Designing a nanobody against a (2Fe-2S) ferredoxin domain

The surface this nanobody covers is made mostly of loops. An isoleucine, a cysteine and a proline form a nonpolar stretch, followed by a lysine and an arginine, with a leucine and several acidic residues nearby. The target is a (2Fe-2S) ferredoxin domain-containing protein from Nitrobacteraceae.

Target sequence: MPAPHPPRADRPYMTIMPPQSSPTIARPKRPPPVLICGKCLSRIDDGKKLKQALKAELKQRAVADGGKRAKLVTTGCLGICPKRAVVTASAATLGRGEYVLMEDRKDVADAMAALMPEEEA

Starting nanobody: QVQLVQSGGGLVQAGGSLRLSCAASVRDYLILEMGWYRQAPGKQRELVADITKKGNTRYADSGKGRFTISRDNAKNTVYLQMNRLKPEDTAVYYCHAEVYGDGVEDAWGQGTQVTVSS

Residues are numbered sequentially along each chain, without an antibody numbering scheme, and CDR1, CDR2 and CDR3 are the nanobody's binding loops. Every structure and outcome here reflects a computed picture of the interface, and none comes from an experiment. Each variant is made from and compared with the current lead, the best design so far, which at first is the starting nanobody.

1. Problem: V104, in the binder's CDR3, only grazes target C81 and P82. What does the replacement V104A do? Solution: Predicted binding is weaker, and V104 stays. The variant cannot be placed reliably on the target, so its contacts are unknown. Alanine may be too short to reach the nonpolar stretch.

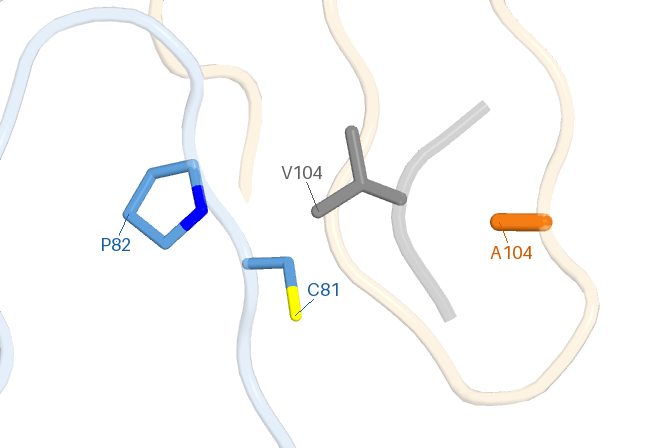
V104A, overlaid on the earlier design's pose near target C81 and P82, with the old side chain gray, the new one orange and target residues blue. In every panel, a dashed line is a polar contact in that particular model; the text follows the consensus of the predictions, so the two can differ.

2. Problem: How does V104F fare, putting an aromatic ring where valine brushes target C81 and P82? Solution: It comes out behind in the prediction and is dropped. No dependable binding arrangement emerges. The rigid ring may be too bulky or the wrong shape for this spot.

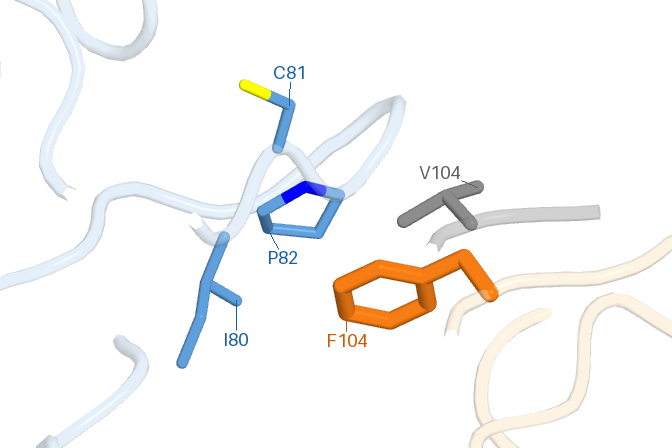
V104F with target I80, C81 and P82.

3. Problem: Binder R58, in CDR2, lies against target R84, bringing two positive charges close. What follows from R58G? Solution: The variant is a poorer predicted binder, with an uncertain position on the target, so R58 is kept. Its packing may outweigh the repulsion, or glycine may loosen the backbone.

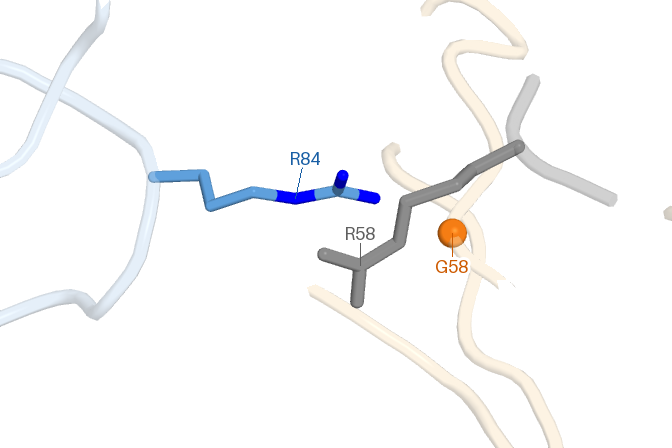
R58G with target R84.

4. Problem: Binder L32 in CDR1 rests on target P82, and Y100 in CDR3 on target I80. What happens with L32R and Y100L together? Solution: The pair is predicted to destabilize the complex and is set aside. No trustworthy contacts can be read. A charge beside proline could be costly, but the two replacements cannot be judged separately.

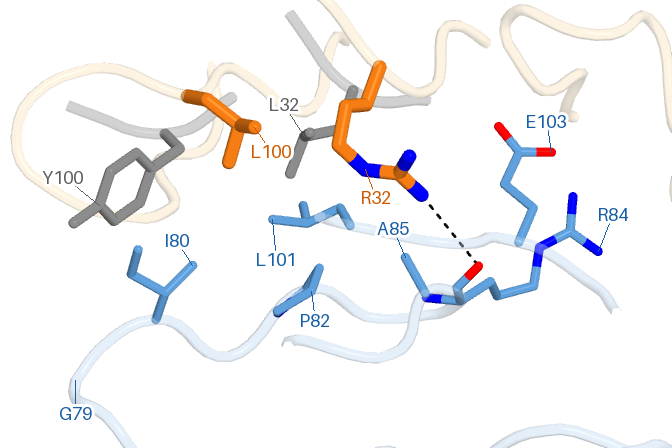
L32R and Y100L with target residues including I80, P82 and L101.

5. Problem: How does L32V, a smaller nonpolar side chain facing target P82, compare with the current lead? Solution: Predicted binding is reduced, and leucine remains. The nanobody finds no clear placement. Valine is one carbon shorter and branches nearer the backbone, so reach probably matters here.

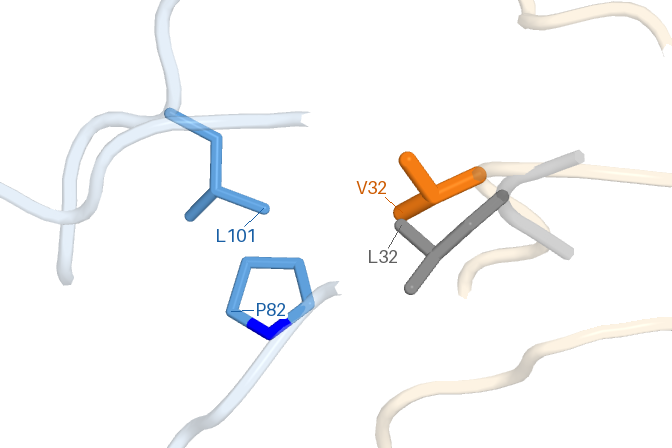
L32V with target P82 and L101.

6. Problem: In CDR3, Y100 contacts target I80 while D106 forms a salt bridge, a pairing of opposite charges, with target K83. What do Y100S and D106P do? Solution: This variant comes out behind in the prediction, and neither replacement is kept. Its geometry is uncertain. Losing the ring, losing the charge or constraining the loop with proline could each contribute.

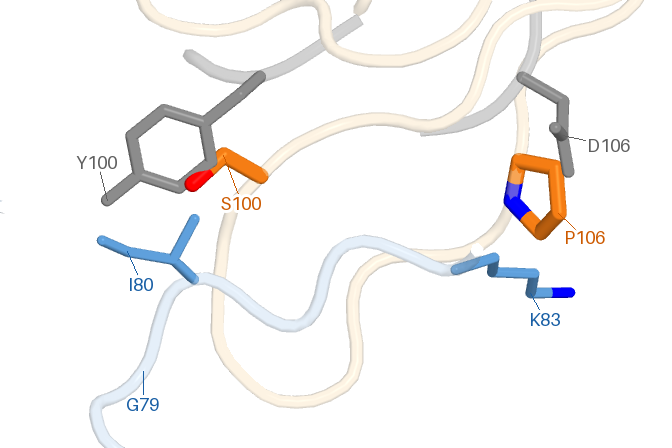
Y100S and D106P with target G79, I80 and K83.

7. Problem: What does Y100S do alone, exchanging the ring on target I80 for a small polar group? Solution: Predicted binding is weaker, so the current lead stands. The complex is poorly defined even with binder D106 intact. Serine likely offers too little nonpolar surface to cover the isoleucine.

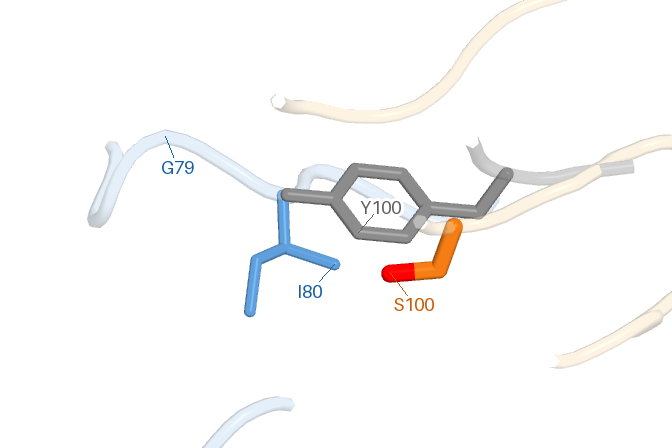
Y100S with target G79 and I80.

8. Problem: Binder E98, in CDR3, leans on target K83 and hydrogen-bonds to its backbone. What is the effect of E98D? Solution: It is predicted to destabilize the complex, and E98 stays. No reliable arrangement is found. Aspartate keeps the charge but is one methylene shorter, which may put the backbone out of hydrogen-bonding range.

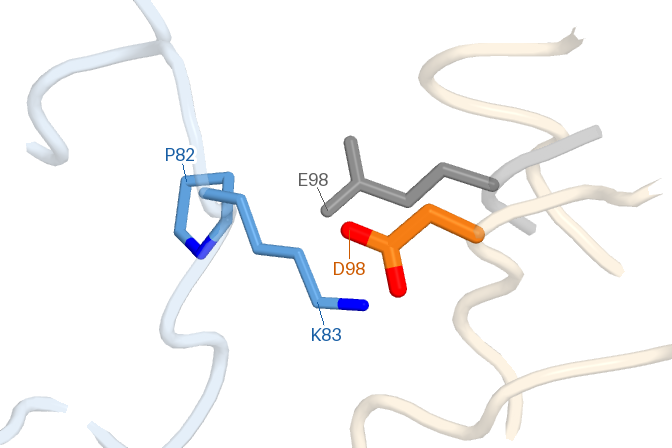
E98D with target P82 and K83.

9. Problem: What if E98Q neutralizes the binder's partner for the target K83 backbone, while Y100R puts a positive charge at the contact with target I80? Solution: The result is a poorer predicted binder and is discarded. Its contacts are unresolved. Glutamine may accept the hydrogen bond less well, or arginine may suit isoleucine poorly.

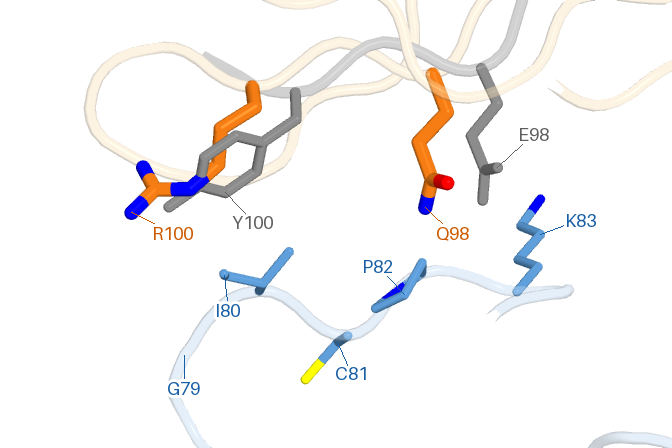
E98Q and Y100R with target G79 through K83.

10. Problem: How does Y100E fare, with an acid replacing the tyrosine against target I80? Solution: Predicted binding is reduced, and the current lead is retained. The variant has no convincing placement. As with serine, a polar group seems a poor partner for this hydrocarbon side chain.

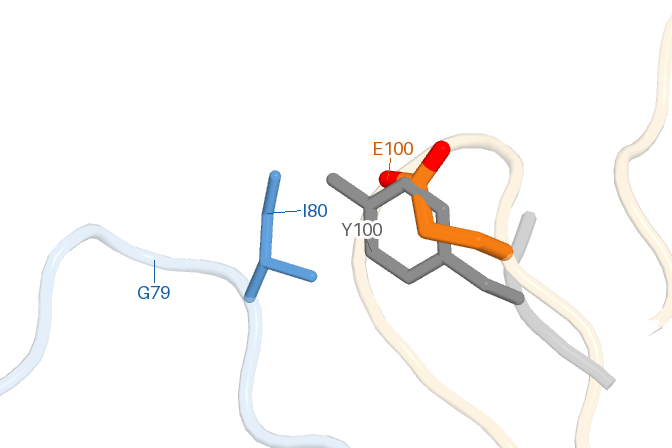
Y100E with target G79 and I80.

11. Problem: Y100A and D106G trim the binder side chains that meet target I80 and K83, respectively. What results? Solution: The pair comes out behind in the prediction and is not adopted. How it would sit on the target is unclear. Less packing, a missing charge and a more flexible CDR3 are all plausible causes.

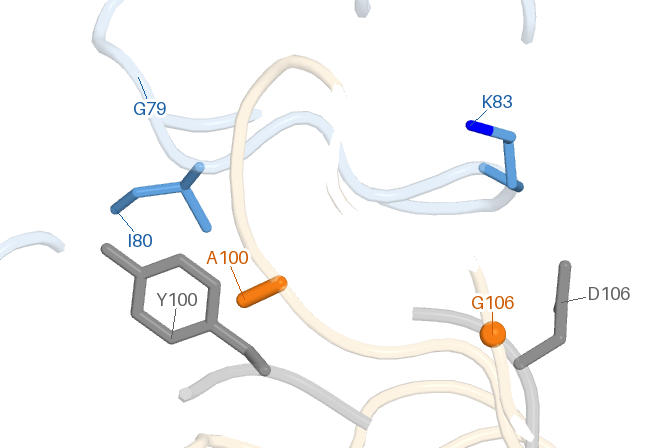
Y100A and D106G with target G79, I80 and K83.

12. Problem: Binder K54, in CDR2, lies against target E103, makes a backbone hydrogen bond to it and pairs with target D107. Binder D106 pairs with target K83. What do K54R and D106S do? Solution: Predicted binding is essentially unchanged, and neither is carried forward. R54 keeps lysine's contacts, adds packing against target D107 and forms another salt bridge to target D110, while S106 has no lasting contact. A gain may offset a loss, or both may matter little.

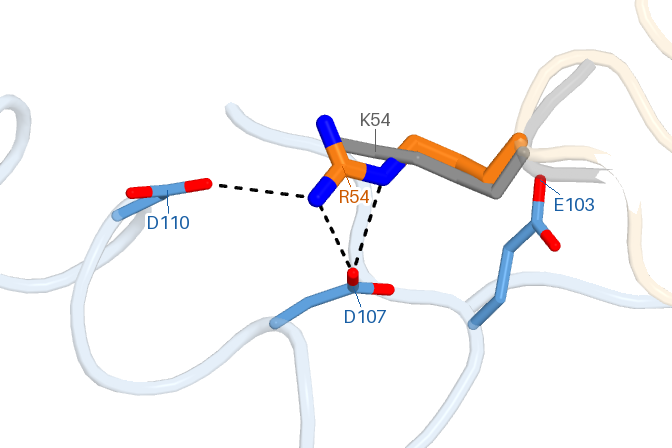
K54R with target E103, D107 and D110.

13. Problem: Binder V104 lightly touches target C81 and P82. What does the one-carbon extension V104L do? Solution: Predicted binding is stronger, and this variant becomes the current lead. Leucine's contacts are still light but now include target I80. Given the alanine and phenylalanine results, the position seems to favor extra reach without a rigid ring.

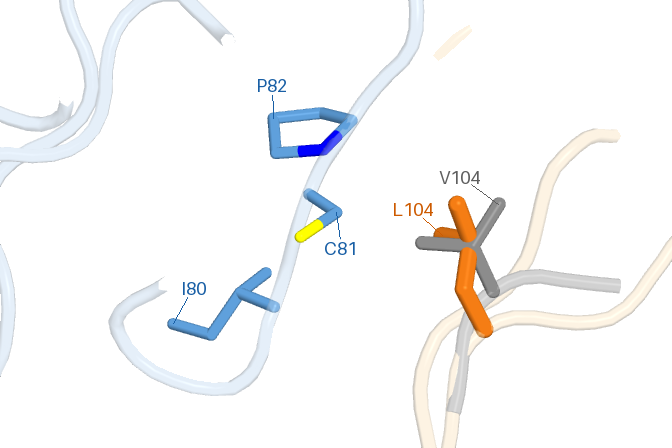
V104L with target I80, C81 and P82.

14. Problem: In the current lead, N56 of CDR2 hydrogen-bonds to target E103, and Y100 sits on target I80. How do N56R and Y100I fare together? Solution: They come out ahead in the prediction, and both join the current lead. R56 makes a backbone hydrogen bond to target R84 and a salt bridge with target D104, while I100 maintains the contact with I80. Elsewhere, binder L32 gains packing against target L101, binder K54 does so against target D107, and binder Y37 hydrogen-bonds to target K83. The salt bridges from binder E33 and D106 to target R84 and K83, respectively, disappear. Arginine plausibly suits the acidic patch and isoleucine the nonpolar one, but this variant cannot divide the credit.

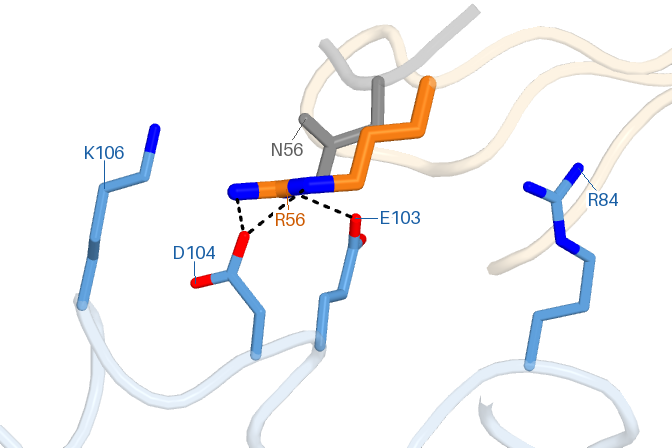
N56R with target R84, E103, D104 and K106.

15. Problem: Binder E33, in CDR1, now lies against target K83 and R84 without a salt bridge. What is the effect of E33L? Solution: Predicted binding is greatly improved, and L33 enters the current lead. Leucine touches the same two residues, while binder L104 loses contact with target C81, so the contacts alone do not explain the gain. Lysine and arginine have long hydrocarbon stems, and leucine may cover them without the cost of burying an unpaired charge.

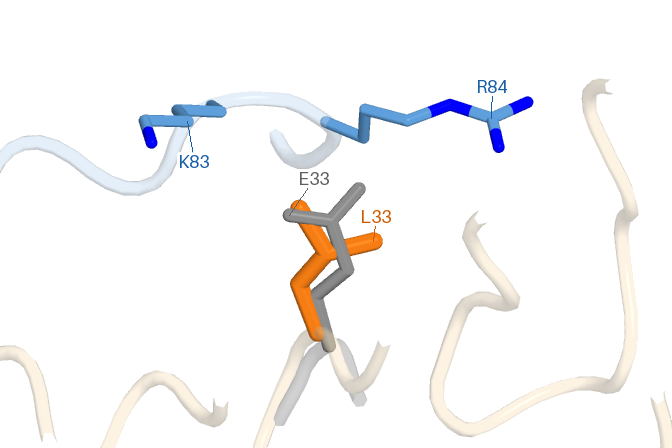
E33L with target K83 and R84.

16. Problem: Binder I100 rests against target I80. What happens when I100Y restores the original tyrosine? Solution: Predicted binding is weaker, so I100 stays. Tyrosine still meets I80, binder D106 regains its salt bridge with target K83, and binder L104 shifts from target I80 to C81. Binder L32 loses its contact with target P82. Isoleucine is thus favored in this background, perhaps because the larger ring disturbs neighboring nonpolar packing.

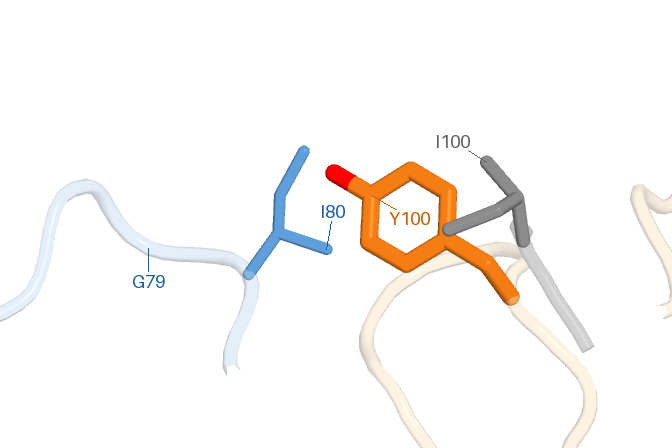
I100Y with target G79 and I80.

17. Problem: Binder T52, in CDR2, touches target R84 and E103 and hydrogen-bonds to E103. Binder E98 touches target P82 and hydrogen-bonds to the K83 backbone. What do T52I and E98T do? Solution: The variant is a far poorer predicted binder and is dropped. It has no dependable placement. Isoleucine lacks threonine's hydroxyl, and threonine lacks glutamate's reach, so both hydrogen bonds may be lost, though each replacement's share is unknown.

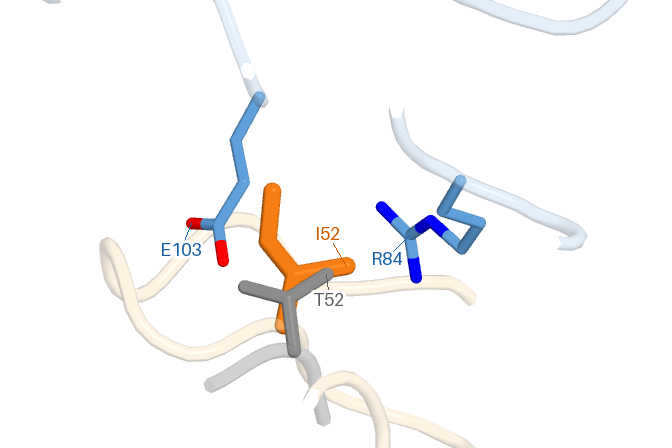
T52I with target R84 and E103.

The best design overall is variant 15, which carries E33L, N56R, Y100I and V104L. Its predicted binding is far stronger than the starting nanobody's, and its interface is modelled with confidence.

Final nanobody: QVQLVQSGGGLVQAGGSLRLSCAASVRDYLILLMGWYRQAPGKQRELVADITKKGRTRYADSGKGRFTISRDNAKNTVYLQMNRLKPEDTAVYYCHAEVIGDGLEDAWGQGTQVTVSS

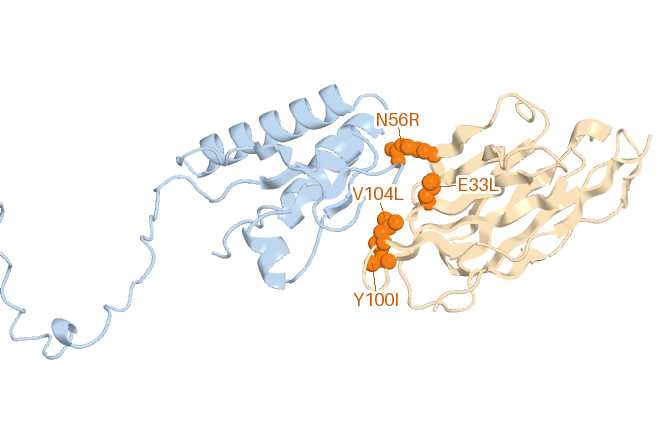
The whole final complex, with the target pale blue, the binder pale orange and the side chains that differ from the start as orange spheres.

Against the nonpolar part of this target, the predictions favor medium-sized aliphatic side chains: binder L32 on target P82 and L101, I100 on target I80, and L104 on target I80 and P82. They also strongly favor leucine over an unpaired glutamate at binder position 33, against target K83 and R84.

On the polar side, the favored design meets target E103, D104 and D107 with positive residues at binder positions 54 and 56, although R56 is never tested alone. It keeps the hydrogen bonds from binder T52 and the K53 backbone to target E103, binder D50 and R58 beside target R84, and the long binder E98 reaching the target K83 backbone.

The predictions argue against shortening binder L32 or E98, glycine at 58, serine or glutamate at 100, alanine or phenylalanine at 104, and especially T52I combined with E98T. They do not demand every salt bridge: the best design does without those of the original binder E33 and D106.